# Mutating a minibinder against a polyketide cyclase/dehydrase and lipid transport protein

The site on this target mixes nonpolar side chains with positively charged ones across helix, strand and loop. A binder must fit that uneven surface and displace its water without burying unpaired charges. The target was a polyketide cyclase/dehydrase and lipid transport protein from Actinomycetota, possibly a single domain of it, and the binder was a 67-residue minibinder.

Target sequence: MWKFEHSETTTASAGQLWQQYADPSRWPEWDHETEWVTVNGPFATGTTGVLKPAGGPKTKFRFVEVTEHRSFTDVSMLPLAKMHFAHRIESTSEGSRFTHTVTITGPLSGLFGRVIGRKIAAGLPTAMRTLSALAEAA

Starting binder sequence: PPDAADAEEELRRLRRLFAGWRALFARARERARRDGDEDDFDYDWLLRELIRQYRIELREILERLRQ

A model of the two together, with the target as the first chain:
């Protein structure tokens, strides 16, 4: 198993953060490691999509859990591996704390950690700080 | 600093490893196809990326040992 998790605090509310997540085609505005995203339906459990990472191939995914203003998780199937992107929001007295967790499981999880996971981990703190700034300004 | 024979042996080891991965990815692709999964993952990109990563590591090892 390969795993990376990062949390940020923000003055944005859960609703303000959710506005940044709820249109996946706009994710490249805060996640510069993503070139484009398309989805085949609403931002809801069961919807499939395609994400094109910078420097990598298009990757199909499915939302396996979407709970408005609280959390969502998308899953990508990789050769002999599975990648979960979990996102959760917790309210605080000053706004919110939000967490992105990337988990790669399966026989080739270490290999995918090397070729995919390390790039994601390197970019995630900056992407999340940008996400916070956009949410705060909304 | 390691001589060229050591670097050539490391390269041969990496080539054997990549041949193993190529065979593994071929089996994974066939299994997905047989099971009816719509698996259009770019296995060629994956193999090229692995080759690139290990070539970079080998270069770094040789450079450090030459310092």
């Amino acid at each position: 198993m390969w795993k990376f998790e990062h949390s940020e605090t923000t003055t944005a509310s859960a609703g303000q953060l959710w506005q940044q997540y709820a249109d996946p085609s706009r994710w490249p505005e805060w996640d510069h490691e993503t070139e484009w995203v398309t989805v085949n339906g609403p931002f809801a459990t069961g919807t499939t999509g395609v994400l094109k990472p910078a420097g990598g191939p298009k990757t199909k995914f499915r939302f396996v859990e979407v709970t408005e203003h609280r959390s969502f998780t998308d899953v990508s199937m990789l050769p002999l591996a599975k990648m979960h992107f979990a996102h959760r929001i917790e309210s605080t007295s000053e706004g919110s704390r939000f967490t992105h967790t990337v988990t790669i499981t399966g026989p080739l999880s270490g290999l995918f950690g090397r070729v995919i996971g390390r790039k994601i981990a390197a970019g995630l703190p900056t992407a999340m700080r940008t996400l916070s700034a956009l949410a705060e300004a909304a | 600093p390691p001589d060229a024979a050591d670097a050539e042996e490391e390269l041969r080891r990496l080539r054997r490893l990549f041949a193993g991965w190529r065979a593994l990815f071929a089996r994974a692709r066939e299994r997905a196809r047989r099971d009816g999964d719509e698996d259009d993952f770019d296995y060629d990109w994956l193999l090229r990326e692995l080759i690139r990563q290990y070539r970079i590591e080998l270069r770094e090892i040789l450079e450090r040992l030459r310092q």

All structures and binding outcomes here came from a predictive model, and none was measured. Each trial made two mutations in the running best binder and was compared with it.

## Trial 1: tryptophan 45 to threonine and glutamine 53 to aspartate

Binder Trp45 and Gln53 lay in helix 2. Neither had assignable contacts, because the starting design could not be placed reliably on the target. The variant was disfavored by the calculation. It too lacked a dependable pose, so contacts could not explain the decline.

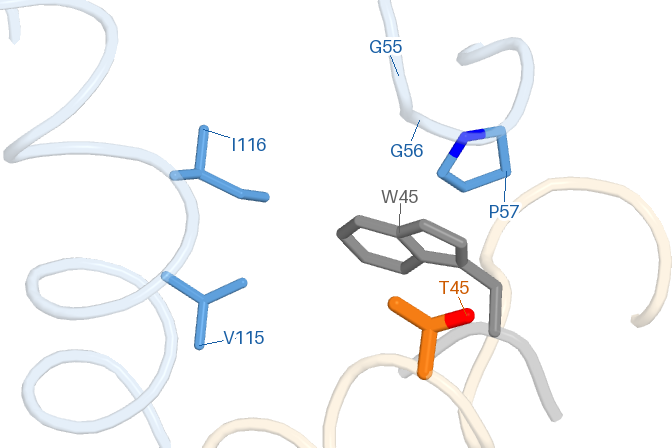
Tryptophan 45 to threonine, with the old side chain in gray, the new one in orange, and target Gly55, Gly56, Pro57, Val115 and Ile116 in blue. Dashes in these pictures mark polar contacts in a single prediction; the text goes by what most predictions agree on, which may be fewer bonds.

## Trial 2: phenylalanine 41 to tyrosine and glutamate 57 to aspartate

Binder Phe41, in the loop between the helices, gained a hydroxyl, and Glu57 in helix 2 was shortened. Neither had known partners. Predicted binding was essentially unchanged. These conservative mutations left the placement uncertain and were not kept.

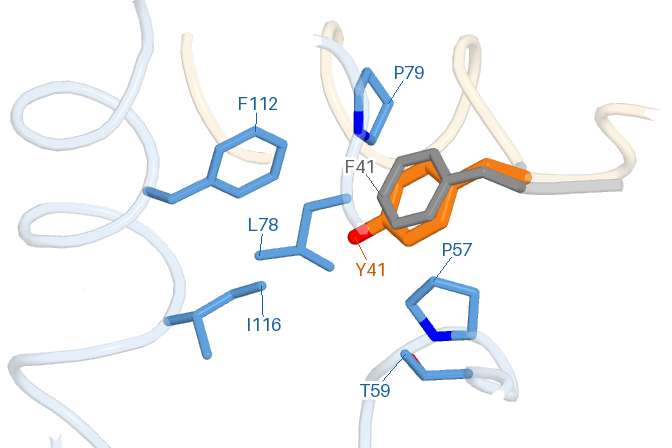
Phenylalanine 41 to tyrosine, with target Pro57, Leu78, Pro79 and Phe112.

## Trial 3: glutamine 53 to arginine and tyrosine 54 to leucine

These neighbors in binder helix 2 had no established contacts. With a positive charge added and a ring removed, the design was less likely to bind, by the model. No trustworthy pose emerged to suggest why.

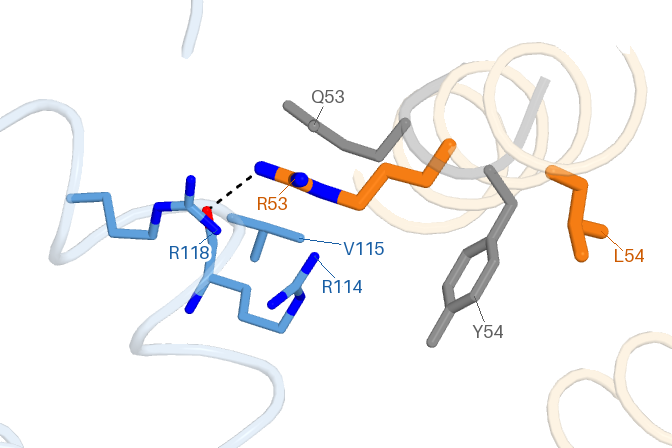
Glutamine 53 to arginine and tyrosine 54 to leucine, with target Arg114, Val115 and Arg118.

## Trial 4: leucine 24 to isoleucine and glutamate 49 to phenylalanine

Binder Leu24 sat in helix 1 and Glu49 in helix 2, both without defined partners. The mutations were predicted to weaken binding. The pose stayed unresolved, and so did the cause.

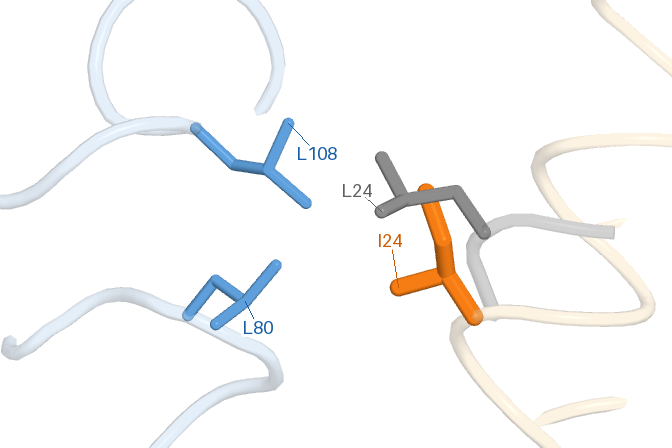
Leucine 24 to isoleucine, with target Leu80 and Leu108.

## Trial 5: glutamate 49 to tyrosine and glutamate 57 to tyrosine

Two acidic residues of binder helix 2, their contacts unknown, became aromatic. The calculation disfavored the pair and again offered no reliable interface to interpret. The starting design remained the running best.

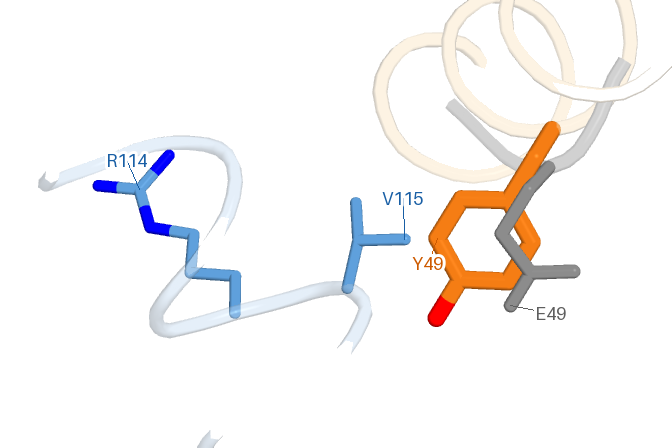
Glutamate 49 to tyrosine, with target Arg114 and Val115.

## Trial 6: leucine 46 to methionine and glutamate 49 to proline

Binder Leu46 and Glu49, about a turn apart in helix 2, had no assignable contacts. The mutations were predicted to strengthen binding greatly, and both entered the running best.

A defined pose appeared, with Met46 against target Leu111, Phe112 and Val115, and Pro49 against Val115. Flexible, unbranched methionine may have fitted this nonpolar patch better than leucine. Proline removed a charge and may have bent the helix usefully. Charge removal alone seemed insufficient, since variants with phenylalanine or tyrosine at 49 had fared worse, but neither mutation was tested alone.

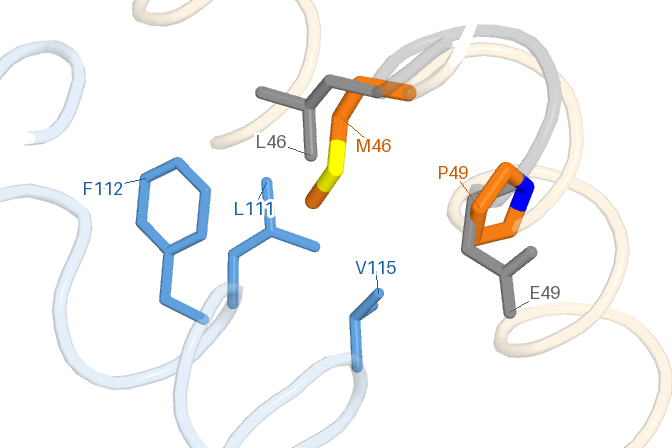
Leucine 46 to methionine and glutamate 49 to proline, with target Leu111, Phe112 and Val115.

## Trial 7: leucine 24 to methionine and phenylalanine 25 to leucine

In binder helix 1, Leu24 had touched target Leu80 and Leu108, and Phe25 had touched Leu108. The calculation strongly favored the variant, which became the running best.

Met24 kept both partners and also reached target Pro107, while Leu25 lay against target Pro79 and Leu111. A longer side chain beside a smaller one probably let helix 1 settle more closely across the target's nonpolar loops and helix, although their contributions could not be separated.

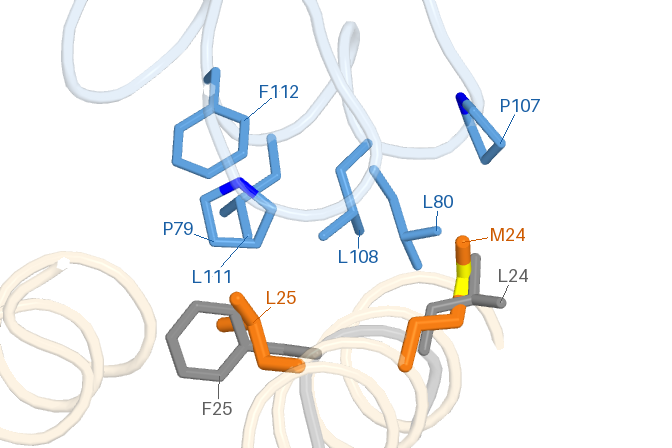
Leucine 24 to methionine and phenylalanine 25 to leucine, with target Pro79, Leu80, Pro107, Leu108 and Leu111.

## Trial 8: tryptophan 21 to phenylalanine and methionine 46 to leucine

Trp21 in binder helix 1 had covered target Leu108, Gly110, Leu111 and Arg114, while Met46 had met target Leu111, Phe112 and Val115. By the model, the variant was far less likely to bind. It lost its defined pose, perhaps because both helices loosened their hold around target Leu111 at once.

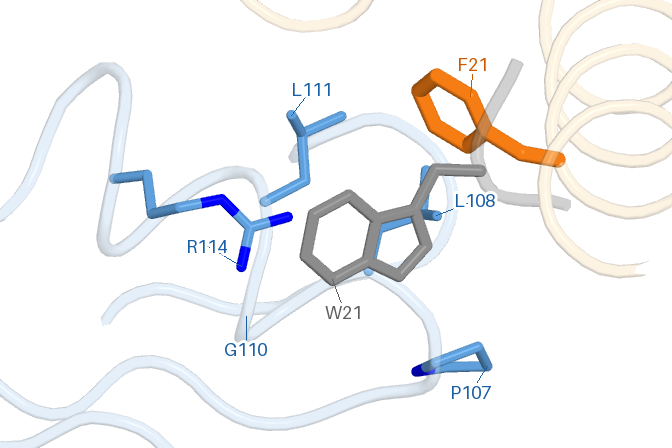
Tryptophan 21 to phenylalanine, with target Leu108, Gly110, Leu111 and Arg114.

## Trial 9: tryptophan 21 to phenylalanine and tyrosine 43 to phenylalanine

Binder Trp21 had stretched from target Leu108 to Arg114, and Tyr43 in helix 2 had rested on target Pro79. The calculation disfavored these mutations.

Phe43 still met Pro79, whereas Phe21 kept target Leu108, Gly110 and Leu111 but lost Arg114, suggesting that tryptophan's larger ring supplied useful reach. The milder decline than in trial 8 also hinted that losing Met46 had mattered there.

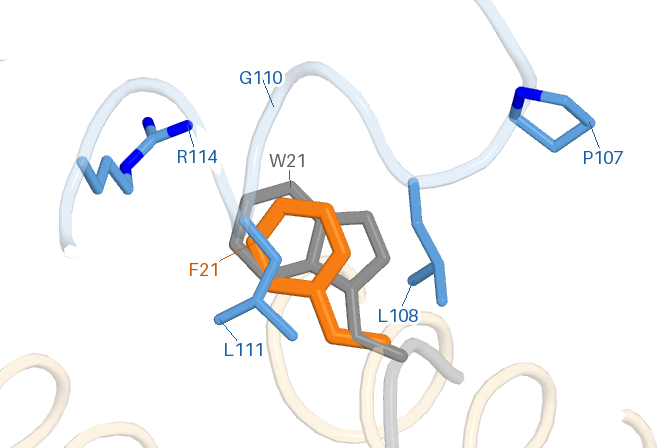
Tryptophan 21 to phenylalanine, with target Pro107, Leu108, Gly110, Leu111 and Arg114.

## Trial 10: leucine 25 to tyrosine and methionine 46 to leucine

Binder Leu25 had contacted target Pro79 and Leu111, and Met46 had contacted target Leu111, Phe112 and Val115. Binding was predicted to weaken sharply.

Tyr25 only grazed target Leu108, and Leu46 retained just Phe112. A new salt bridge between binder Glu57 and target Arg118 apparently could not make up for the lost nonpolar packing.

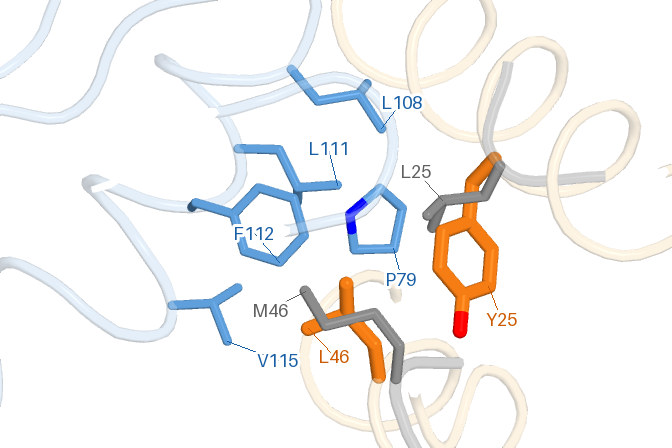
Leucine 25 to tyrosine and methionine 46 to leucine, with target Pro79, Leu108, Leu111, Phe112 and Val115.

## Trial 11: leucine 25 to valine and alanine 28 to proline

In binder helix 1, Leu25 had bridged target Pro79 and Leu111, and Ala28 had touched target Leu80. The variant was heavily disfavored by the calculation and could no longer be placed reliably. Valine may have been too short, and proline, which lacks a backbone hydrogen bond donor, may have disrupted this helix.

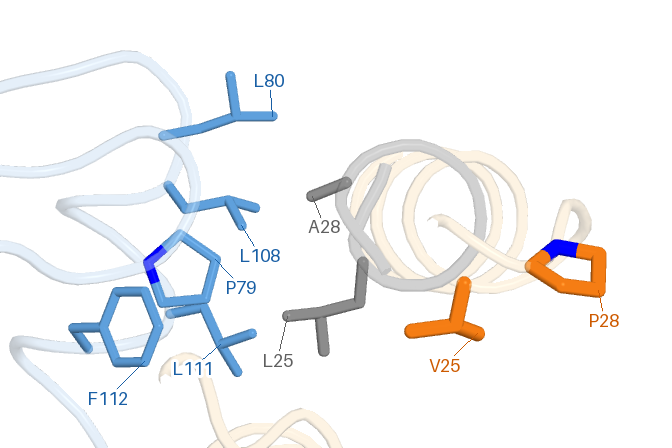
Leucine 25 to valine and alanine 28 to proline, laid onto the earlier design's pose, with target Pro79, Leu80 and Leu111.

## Trial 12: leucine 25 to phenylalanine and aspartate 40 to glutamine

Binder Leu25 had lain against target Pro79 and Leu111, and Asp40 in the binder loop had formed a salt bridge with target Lys60. The model made this design much less likely to bind.

Phe25 returned to target Leu108, Gln40 made a hydrogen bond to Lys60, and binder Met24 lost target Leu80. The ring may have displaced helix 1, consistent with trials 7 and 10, though the lost charge pair could also have contributed.

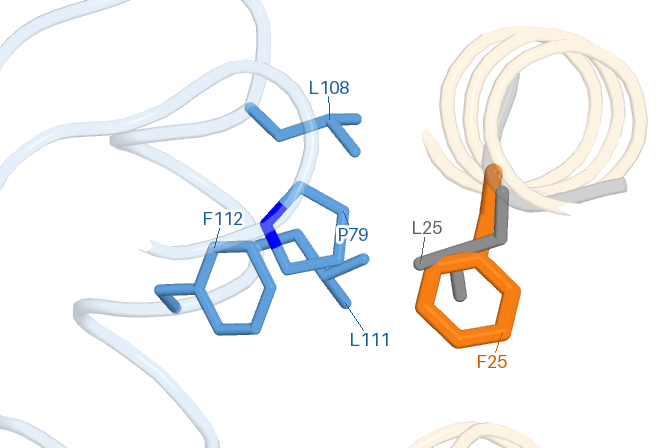
Leucine 25 to phenylalanine, with target Pro79, Leu108, Leu111 and Phe112.

## Trial 13: leucine 50 to alanine and glutamine 53 to leucine

In binder helix 2, Leu50 had touched target Leu111, and Gln53 had leaned on target Arg114. The mutations were predicted to weaken binding greatly.

Ala50 merely brushed target Leu111 and Val115, while Leu53 kept Arg114. Binder Trp45 and Met46 both gained contact with target Ile116, but this probably did not offset the gap left at position 50.

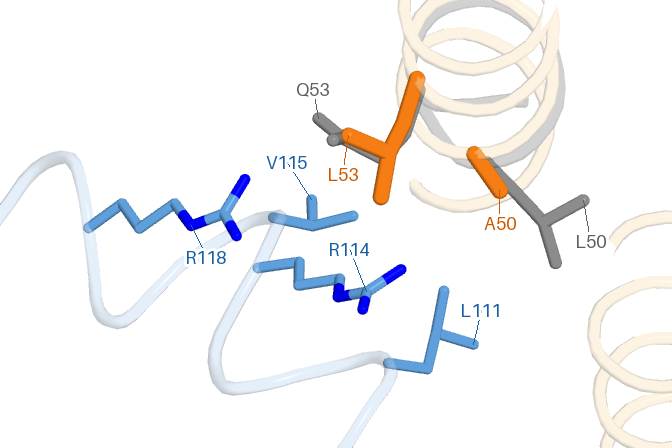
Leucine 50 to alanine and glutamine 53 to leucine, with target Leu111, Arg114, Val115 and Arg118.

## Trial 14: arginine 27 to phenylalanine and leucine 50 to methionine

Arg27 in binder helix 1 had no consistent partner, whereas Leu50 had met target Leu111. The calculation showed no clear preference, and the running best stood.

Phe27 also made no lasting contact, and Met50 preserved the one with Leu111. Together with trial 13, this suggested that position 50 needed nonpolar bulk more than one exact shape.

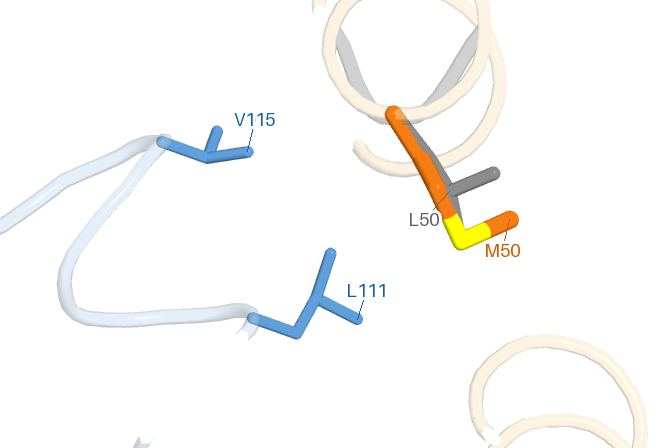
Leucine 50 to methionine, with target Leu111 and Val115.

## Trial 15: aspartate 40 to asparagine and phenylalanine 41 to methionine

In the binder loop, Asp40 had paired with target Lys60, and Phe41 had nestled against target Leu78, Pro79 and Phe112. The calculation strongly disfavored the variant. No dependable pose remained, plausibly because the loop lost a charge pair and an aromatic anchor together.

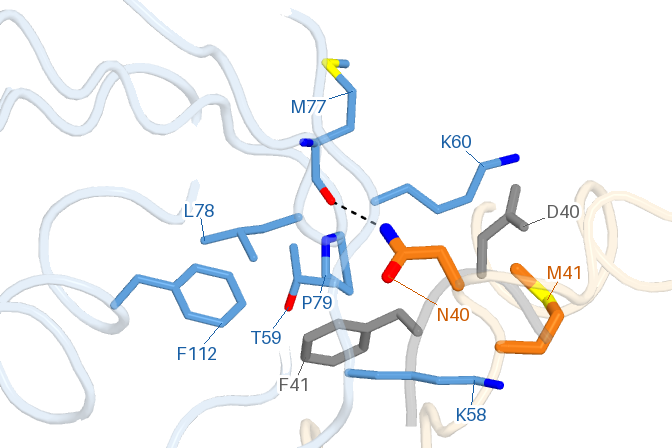
Aspartate 40 to asparagine and phenylalanine 41 to methionine, with target Lys60, Leu78, Pro79 and Phe112.

## Trial 16: methionine 24 to serine and phenylalanine 41 to arginine

Binder Met24 had covered target Leu80, Pro107 and Leu108, and Phe41 had covered target Leu78, Pro79 and Phe112. The resulting design was far less likely to bind, by the model, and its placement became uncertain. Small, polar serine and charged arginine were probably poor matches for these nonpolar patches.

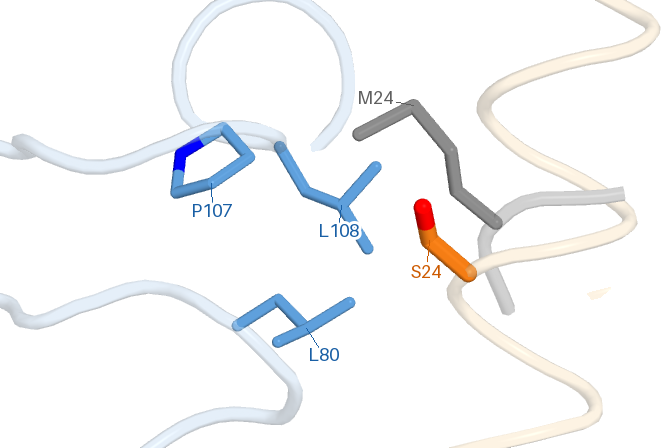
Methionine 24 to serine, with target Leu80, Pro107 and Leu108.

## The resulting design and the target's preferences

The best design overall came from trial 7 and carried four mutations: leucine 24 to methionine, phenylalanine 25 to leucine, leucine 46 to methionine and glutamate 49 to proline. The calculation favored it far above the start and modelled its interface with confidence.

Final binder sequence: PPDAADAEEELRRLRRLFAGWRAMLARARERARRDGDEDDFDYDWMLRPLIRQYRIELREILERLRQ

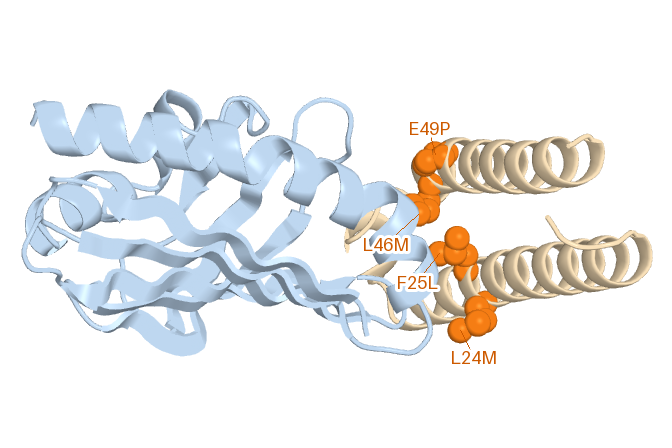
The whole final complex, with the target in pale blue, the binder in pale orange and the side chains that differ from the start as orange spheres.

Because mutations came in pairs, preferences at single positions remained inferences. The predictions favored a fitted nonpolar face around target Pro79, Leu108, Leu111, Phe112 and Val115. Binder helix 1 supplied a broad tryptophan at 21, a flexible methionine at 24, a leucine at 25 and a small alanine at 28. Helix 2 supplied methionine at 46, proline at 49, and leucine or methionine at 50. The loop contributed an aromatic ring at 41 and an acid at 40 facing target Lys60. In the final model, binder Glu57 also formed a salt bridge with target Arg114, and binder Trp45 hydrogen-bonded to the backbone of target Gly55.

The predictions disfavored binders with smaller side chains at 21 or 50, leucine at 46, a ring or valine at 25, proline at 28, a neutral amide at 40, or polar residues at 24 and 41. New contacts elsewhere did not rescue designs that gave up packing around target Leu111.